The target is a carrier domain-containing protein, possibly just one domain of it: MKDKVEGIIFAAVDGLSHVLAQPVDCTAGSETALFGAEGQLDSMSLVSLIVSVEEAVEEAFGVAIVLASEKAMSARRSPFASVASLTEHVVTLIGEHAHA

The starting antibody Fv, with heavy (HC) and light (LC) chains each numbered sequentially, is: VH: EVKLVESGGGLVQPGGSLSLSCAASGFTFSDILMTWVRQPPGKALEWLALIDNEDEGETTEYSASVKGRFTISRDNSQSILYLQMNALRAEDSATYYCTRFHILFYGSDYWGQGTTLTVSS VL: DIQMTQSPASLSVSVGETVTITCRATKNIKNFVAWYQQKQGRSPQLLVYAAGNLGDGVPSRFSGSGSGTQFSLRINSLQSEDFGNYYCQHSSDDAFTFGGGTKLEIK

Predicted complex (target, then binder):
């Protein structure tokens, strides 16, 4: 599951990079910075990424998850900080849906 | 609607203590990073402290001007933010605001009306 | 520690003029800047977020710009309700420091 989710995130980042002023540099792999002080995305690009990932997860796993809760948006240790942290956030949300 | 209401301000002698509270409603308080900001009469806004949400461990940060004298805390069951202020000085005289912080905005999207502290020698 | 230097400290201008207020950060803070408006006797209100985005209900005569270390707030065709105080704030690290403020007064 984790590897499949990470692949979804990299594909969404790649798709987003086609419309950014500068493509996201993914050479750090799972440690690729997304949002925050070291991040490569601004707030609007993050929203676009969130929508893409939510859609791809629903297609791949048959579950509708919500990545951008008010809680997630008010956390200094943001789940959106890197590909790795976003992957873990998505995996957690898929698991919560499966147990509901 | 989001609503923040500060209370507890008043007149205190130098060296004294006072506790401020902020009653929050209209959102899930335990999910939200909260801050205290003050403004001395006729002067600039000054950020004082923050407290993380419950899942982040309610970790705190303080400005250098108040660290060691002020303590931010929260009661998530009652949706109340607190600021305990000790060793008060004349320069602590200000209006004190509680705020709700939003990381996508990089700022405080909701502010209370403020409560006024006067430290008089 | 990151400091915000806001200028000018005050402006005296007429209705209909265009003004620009600036903030400079001592370190690269990307777009982690908010601008607030505070009218006399009122609480501050979020005006601009993420350096360049208008808050809900903010008139289009306001605009924010900048990234990195230099940021600006512009008010075009200044209206009488725009007089008051303006503050920038960064939230790039653990200290959410404000600029020193700009008082905007009627000439």
């Amino acid at each position: 599951m984790k590897d499949k989710v990470e692949g979804i995130i990299f594909a969404a980042v790649d798709g987003l990079s086609h419309v950014l002023a500068q493509p996201v540099d993914c050479t750090a792999g799972s440690e690729t910075a997304l949002f925050g002080a070291e991040g490569q995305l601004d707030s609007m690009s993050l929203v676009s990424l969130i929508v893409s990932v939510e859609e791809a997860v629903e297609e791949a796993f048959g579950v509708a998850i919500v990545l951008a809760s008010e809680k997630a948006m008010s956390a200094r240790r943001s789940p959106f900080a890197s590909v790795a942290s976003l992957t873990e956030h998505v995996v957690t949300l898929i698991g919560e849906h499966a147990h509901a | 609607e989001v609503k923040l209401v500060e209370s507890g301000g008043g007149l205190v002698q130098p060296g004294g203590s006072l506790s401020l509270s902020c009653a929050a409603s209209g959102f899930t308080f335990s999910d939200i990073l909260m801050t205290w900001v003050r403004q001395p009469p006729g002067k600039a806004l000054e950020w004082l402290a923050l407290i993380d949400n419950e899942d982040e461990g309610e970790t705190t940060e303080y400005s250098a001007s108040v660290k060691g004298r002020f303590t931010i805390s929260r009661d998530n069951s009652q949706s109340i933010l607190y600021l305990q202020m000790n060793a008060l000085r004349a320069e602590d005289s200000a209006t004190y605001y509680c705020t709700r912080f939003h990381i996508l905005f990089y700022g405080s999207d909701y502010w209370g009306q403020g409560t006024t502290l006067t430290v008089s020698s | 520690d990151i400091q915000m230097t806001q200028s000018p400290a005050s402006l005296s201008v007429s209705v209909g003029e265009t003004v620009t207020i600036t903030c400079r950060a001592t370190k690269n803070i990307k777009n982690f800047v908010a601008w607030y408006q505070q009218k006399q006797g009122r609480s501050p209100q979020l005006l601009v977020y993420a350096a360049g985005n208008l808050g809900d209900g903010v008139p289009s005569r306001f605009s924010g710009s900048g990234s990195g270390t230099q940021f600006s707030l512009r008010i075009n065709s200044l209206q009488s309700e725009d007089f008051g105080n303006y503050y920038c704030q960064h939230s790039s690290d653990d200290a959410f420091t404000f600029g020193g403020g700009t008082k905007l007064e009627i000439k």

Nothing here was measured in a lab: every structure is computed, and every effect is called from a prediction of the interface.

Does swapping HC D31→L, HC L104→D, LC F32→E and LC Y49→L hurt or help predicted binding? The first three sit in CDR-H1, CDR-H3 and CDR-L1, the fourth in the framework. The starting design, our first reference, has no reliable placement on the target, so their contacts are unknown.

Prediction: It hurts. The candidate is not reliably placed either, so contacts cannot explain the decline. The reference stays.

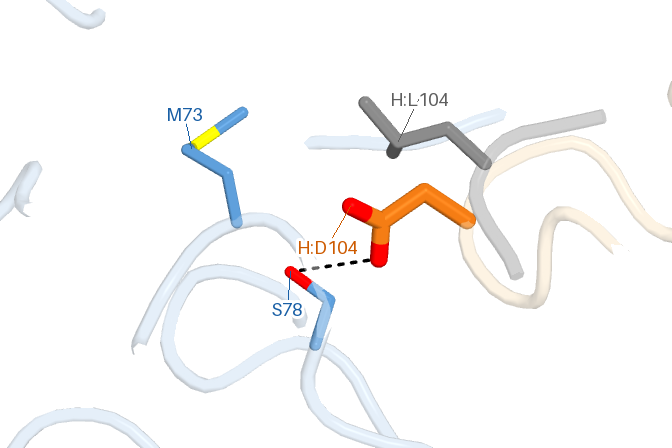
HC L104→D near target M73 and S78, with the old binder laid onto the new pose, the old side chain gray, the new one orange and target residues blue. The close-ups each come from a single predicted structure, whose polar contacts are dashed; the text goes by what most predictions agree on, which may be fewer bonds.

Do HC I32→Y, HC D55→Y, HC I103→S and LC K30→H reduce the computed affinity? They span all three heavy-chain loops and CDR-L1, again with no known contacts.

Prediction: Yes, they reduce it. The binding mode is still unresolved, leaving no structural explanation, and the swaps are dropped.

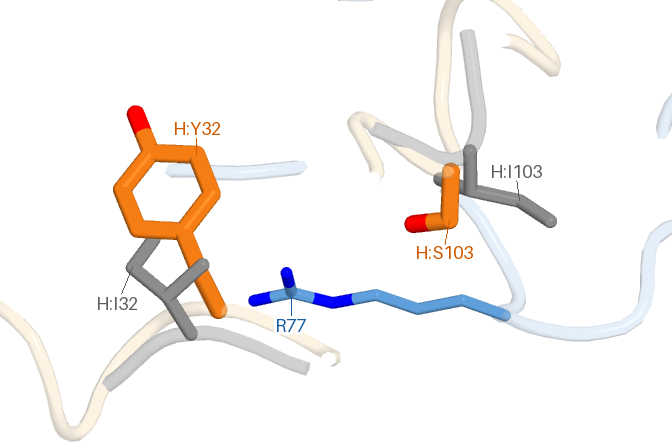
HC I103→S and HC I32→Y with target R77, the old binder laid onto the new pose.

If we introduce LC N31→D, at a CDR-L1 position with no established contacts, should we expect the binder to improve?

Prediction: Yes, a large improvement is expected, and this becomes the reference. The antibody now has a well-defined pose, with LC D31 hydrogen bonding to the target's S43 side chain and the backbone of S43 and M44. These residues begin a helix, where exposed backbone NH groups welcome a carboxylate. That probably outweighs repulsion from the target's neighboring D42.

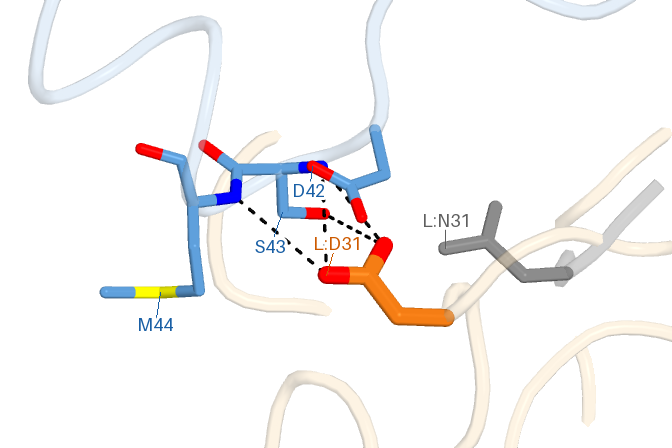
LC N31→D beside target D42, S43 and M44.

Would one anticipate weaker predicted binding with HC I103→L and LC D31→P? HC I103, in CDR-H3, rests against target R76 and forms a backbone hydrogen bond with M73, while LC D31 caps the target helix.

Prediction: Yes, much weaker binding is predicted, so neither is kept. HC L103 retains the backbone bond and meets target F35, M73 and S78, but LC P31 makes no lasting contact. Losing the cap is a plausible cause, though the swaps are not tested apart.

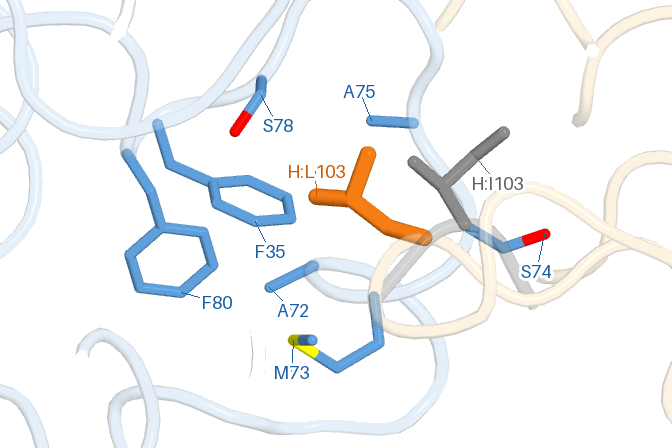
HC I103→L among target F35, M73, S74, S78 and F80.

Does HC L50→Q hurt or help modelled binding? This CDR-H2 leucine lies against target R76.

Prediction: It hurts badly, and the leucine stays. The glutamine only grazes R76. Arginine has a long hydrocarbon stem beneath its charged tip, and leucine probably supports it better than a polar amide can.

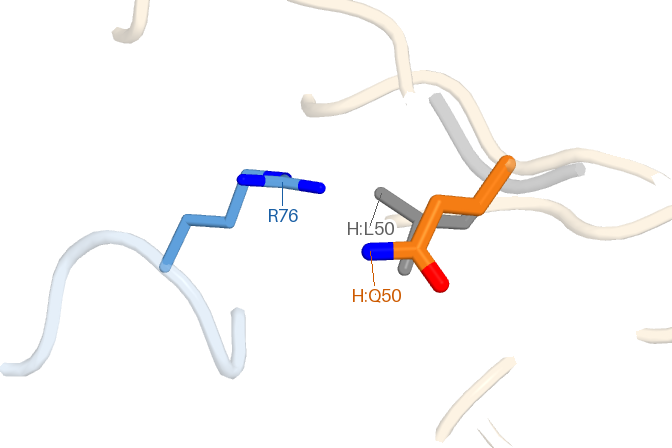
HC L50→Q next to target R76.

Do HC D31→Y, HC L33→A, HC L50→V and LC D31→G reduce the predicted affinity? HC D31 touches target K71, and HC L33 contacts S74 and R76, bonding to S74 through its backbone. HC L50 supports R76, and LC D31 caps the helix.

Prediction: Yes, they reduce it sharply and are discarded. The candidate no longer has a dependable pose. Shrinking two leucines while removing the cap may weaken both chains' hold at once, but no one swap can be blamed.

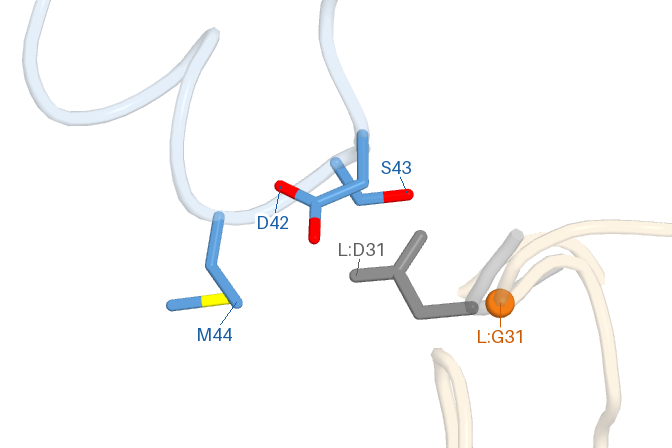
LC D31→G by target D42, S43 and M44, with the candidate laid onto the earlier design's pose.

If we introduce HC D52→T and LC S92→K, should we expect an improvement? HC D52, in CDR-H2, forms a salt bridge with target R76, while LC S92, in CDR-L3, hardly reaches A37.

Prediction: No, expect a steep decline, leaving the reference unchanged. LC K92 gains contact with target A37, but HC T52 touches R76 without pairing with its charge, and HC L50 loses its contact there. A poorer fit around this arginine is a likely contributor.

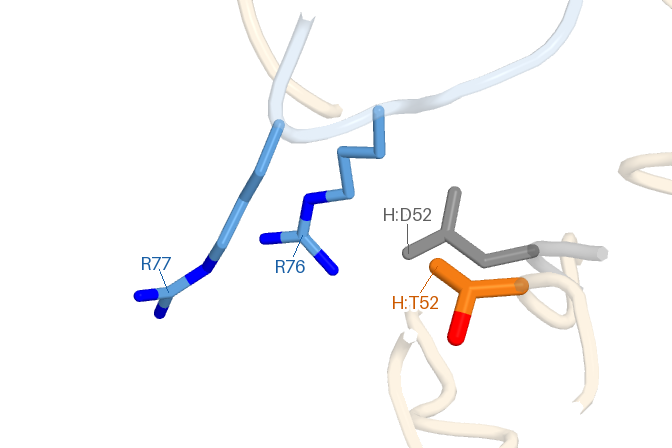
HC D52→T near target R76 and R77.

Would one anticipate weaker modelled binding with HC I103→P and LC S92→Y? The isoleucine touches target R76 and bonds to the M73 backbone, and the serine just brushes A37.

Prediction: No, better binding is expected, and both swaps enter the reference. HC P103 gives up the backbone bond and settles against target S74, while LC Y92 rests on A37. Proline may stiffen CDR-H3 in a useful shape, and tyrosine may cover more surface. Their shares of the gain are unknown.

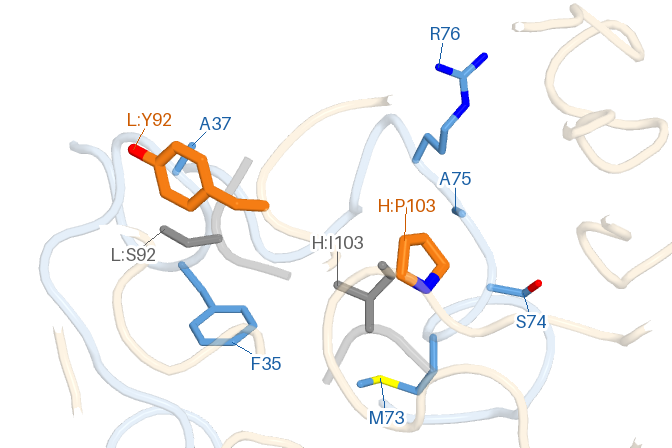
HC I103→P and LC S92→Y with target F35, A37, M73, S74 and R76.

Does the pair HC L33→F and HC F105→M hurt or help computed binding? HC L33 bonds to target S74 through its backbone and touches R76. HC F105, in CDR-H3, covers S43, V47 and M73.

Prediction: It hurts, so the reference stands. HC F33 adds contact with target S74 and A75, but HC L50 parts from R76, and HC M105 misses V47. Crowding near the arginine or thinner hydrophobic coverage could be responsible.

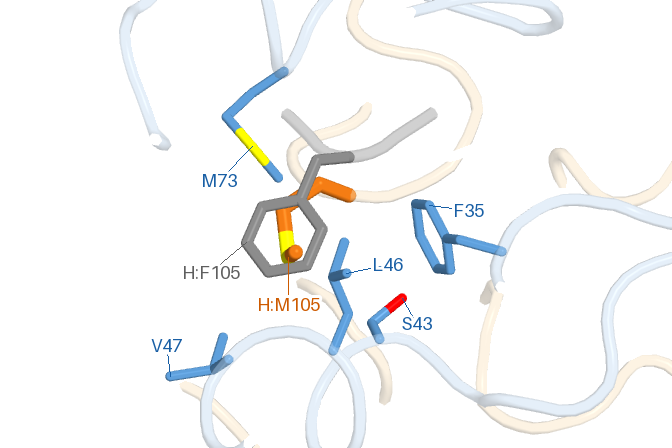
HC F105→M facing target S43, L46, V47 and M73.

Do HC R100→T and LC D94→Y reduce the expected affinity? Both positions make salt bridges: HC R100, in CDR-H3, with target E70, and LC D94, in CDR-L3, with R76.

Prediction: Yes, they reduce it, and neither is adopted. The threonine has no stable target contact, and the tyrosine only skims R76. A new hydrogen bond from HC H102 to target E70 apparently cannot make up for two lost charge pairs.

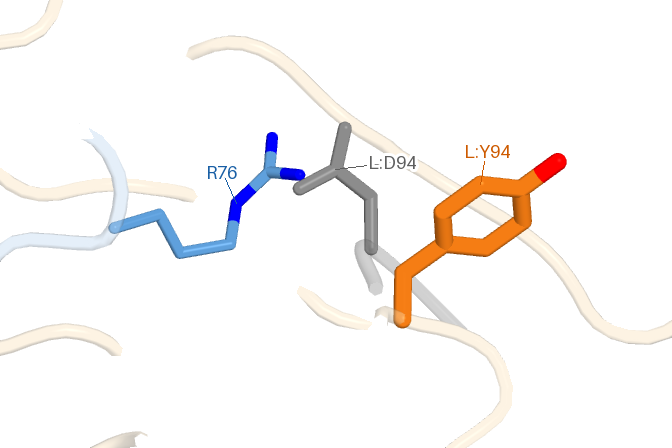
LC D94→Y beside target R76.

If we introduce HC D52→G and LC D31→Y, should we expect the binder to improve? The first aspartate pairs with target R76, and the second hydrogen bonds to the side chain and backbone of S43.

Prediction: No, expect a large decline, so both aspartates remain. The glycine is almost out of reach of R76, and the tyrosine leans on target D42 without bonding to S43. Two polar anchors vanish together, and either loss could matter.

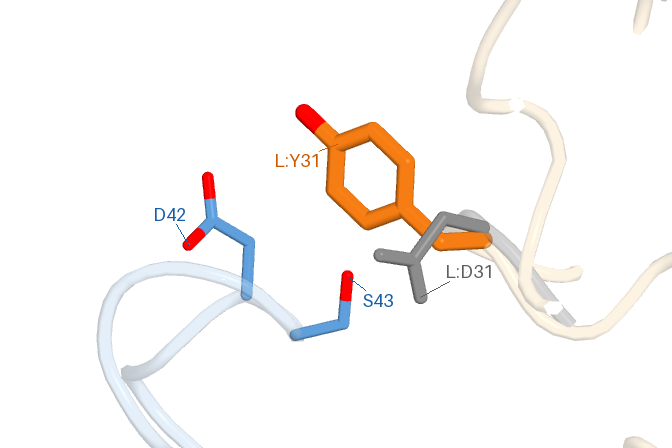
LC D31→Y by target D42 and S43.

Would one anticipate weaker computed binding with HC H102→M and HC L104→F? In CDR-H3, the histidine touches target E70, and the leucine touches F35 and S78.

Prediction: No, better binding is predicted, and this is the new reference. HC M102 spreads across target E70, M73 and S74. HC F104 meets F35 and G36, and its backbone bonds to S43. Together they probably fill this partly hydrophobic surface more fully.

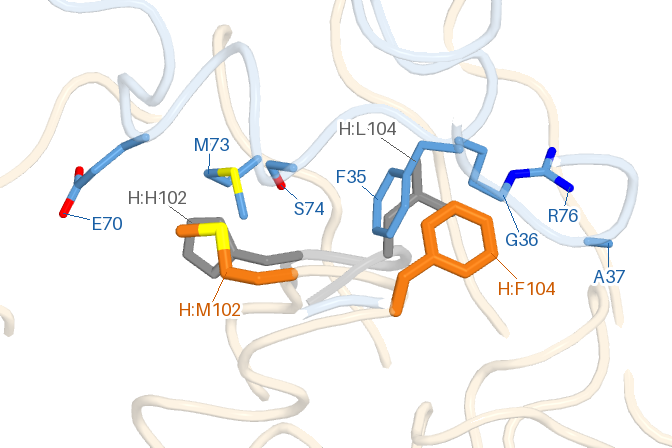
HC L104→F and HC H102→M with target F35, G36, E70, M73 and S74.

Does the set HC N53→Q, HC E56→G, HC F101→Y and LC F32→M hurt or help predicted binding? In CDR-H2, HC N53 scarcely touches target K71 and S74, while HC E56 contacts A75, bonds to the R76 and R77 backbone, and forms a salt bridge with R77. HC F101 bonds to S74 through its backbone, and LC F32 lies on F35, G36 and D42.

Prediction: It helps, and all four are carried forward. HC Q53 bonds to the target's K71 backbone and touches A75, HC Y101 keeps the S74 bond, and LC M32 sits on G36 and A37. HC G56 loses the glutamate's contacts, but HC D52 now bonds to the R76 backbone in place of its salt bridge, HC T59 bonds to R76, and HC F104 reaches L46. The interface seems to resettle as a whole, so no single swap earns the credit.

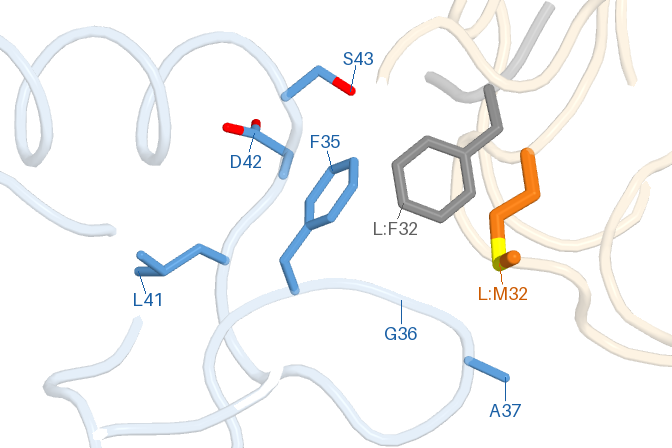
LC F32→M near target F35, G36, A37 and D42.

Do HC T59→Y, HC P103→H, HC F104→I and LC K30→S reduce the modelled affinity? HC T59 hydrogen bonds to target R76, and HC P103 touches S74. HC F104 nestles among L46, I50, A68, M73 and F80, while LC K30 bonds to the backbone of G36 and G39.

Prediction: Yes, they reduce it greatly, and none is kept. HC Y59 touches target R76 without bonding, and LC S30 loses hold of the target. HC H103 gains a backbone bond to M73, but HC I104 misses I50, A68 and F80. A less well filled pocket and the lost polar contacts probably add up.

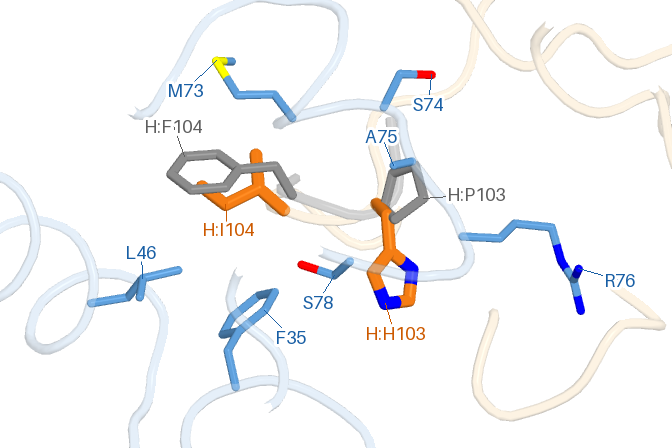
HC F104→I and HC P103→H with target F35, L46, M73 and S74.

If we introduce HC D55→T and LC Y92→E, should we expect an improvement? HC D55 forms a salt bridge with target K71, and LC Y92 rests on A37.

Prediction: No, expect no meaningful change, and the reference stays. Both new residues touch the same partners, though the salt bridge is gone. Unless the swaps offset each other, neither that charge pair nor the aromatic ring seems essential.

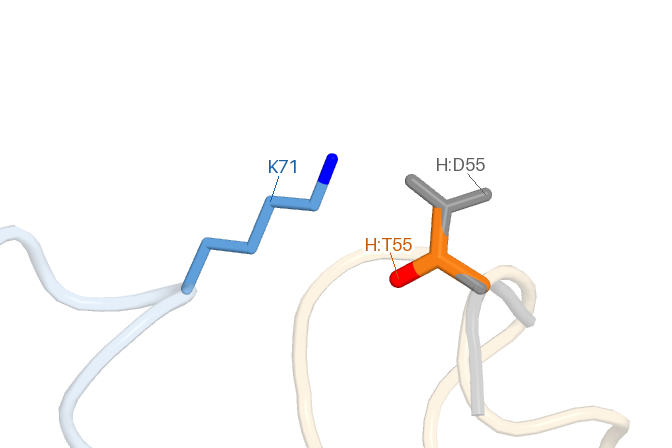
HC D55→T beside target K71.

Would one anticipate weaker predicted binding with HC Y106→F and LC D31→M? HC Y106, in CDR-H3, lies against target F35 and G36 and bonds to the G36 backbone. LC D31 touches D42 and bonds to the S43 backbone.

Prediction: Yes, weaker binding is expected, and the swaps are set aside. Both new side chains touch target F35, and the methionine also meets D42, but both hydrogen bonds disappear. Nonpolar contact seems a poor substitute where the target exposes its backbone.

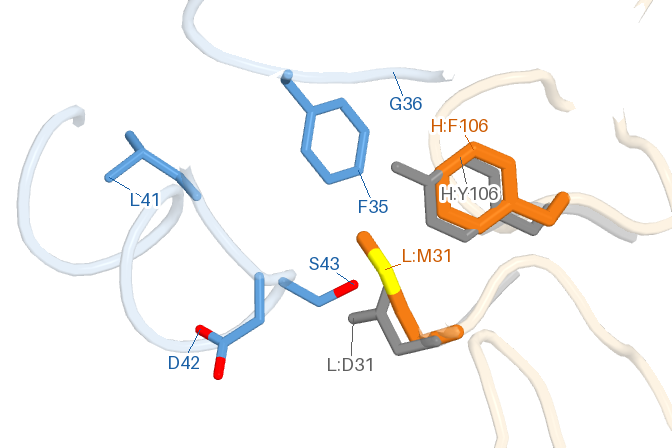
LC D31→M and HC Y106→F with target F35, G36, D42 and S43.

Does LC K30→Y hurt or help computed binding? This CDR-L1 lysine hydrogen bonds to the backbone of target G36 and G39.

Prediction: It hurts, and the lysine stays. The tyrosine touches target A37 and bonds to its backbone instead, while LC D31 loses contact with D42 and LC M32 with G36. A flexible amine probably suits this loop's carbonyls better than a bulky ring does.

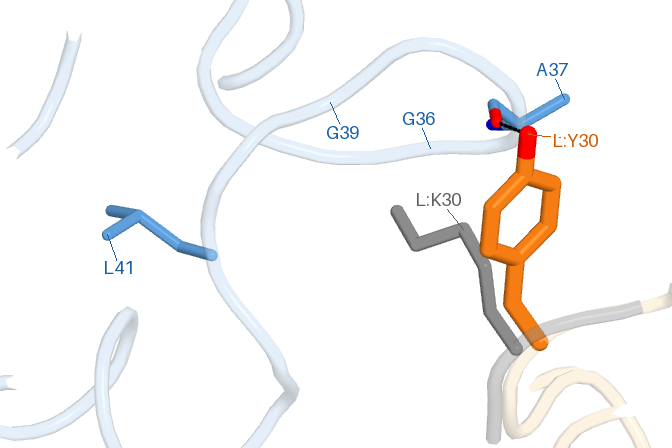
LC K30→Y along target G36, A37, G39 and L41.

The best design overall carries HC N53→Q, HC E56→G, HC F101→Y, HC H102→M, HC I103→P, HC L104→F, LC N31→D, LC F32→M and LC S92→Y. It is predicted to bind far better than the start, with a confidently modelled interface.

Its sequence is: VH: EVKLVESGGGLVQPGGSLSLSCAASGFTFSDILMTWVRQPPGKALEWLALIDQEDGGETTEYSASVKGRFTISRDNSQSILYLQMNALRAEDSATYYCTRYMPFFYGSDYWGQGTTLTVSS VL: DIQMTQSPASLSVSVGETVTITCRATKNIKDMVAWYQQKQGRSPQLLVYAAGNLGDGVPSRFSGSGSGTQFSLRINSLQSEDFGNYYCQHSYDDAFTFGGGTKLEIK

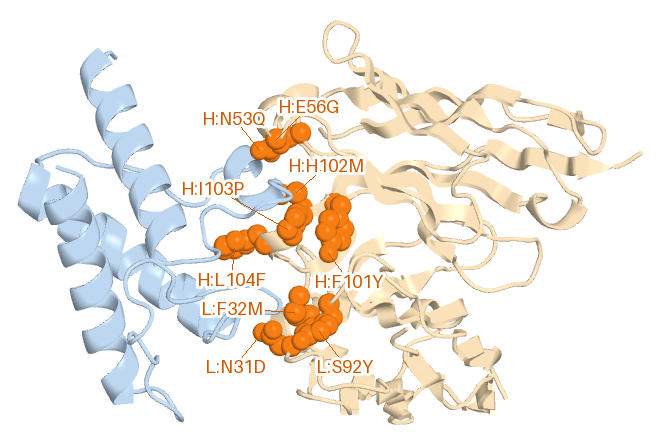
The final complex, with the target pale blue, the binder pale orange and the side chains that differ from the start as orange spheres.

What does this target want from a binder? Single swaps give the clearest evidence. The predictions favor an aspartate at LC 31 to cap the helix at target S43, a leucine at HC 50 against R76, and a lysine at LC 30 for the G36 to G39 backbone.

Combined swaps suggest the rest. The predictions favor a hydrophobic CDR-H3, with HC M102, P103 and F105 around target M73 and S74, and an aromatic HC F104 in the pocket lined by L46, I50, A68 and F80. They also favor polar partners for target R76 (HC D52, HC T59 and LC D94, joined in the final model by framework HC E61), HC R100 opposite E70, and the HC Y106 hydroxyl at G36. HC 55 and LC 92 look more tolerant, and the contacts of HC E56 appear dispensable.

The changes to avoid, on these predictions, are removing the helix cap, stripping support from target R76, and trading hydrogen bonds to the target's backbone for bulk alone.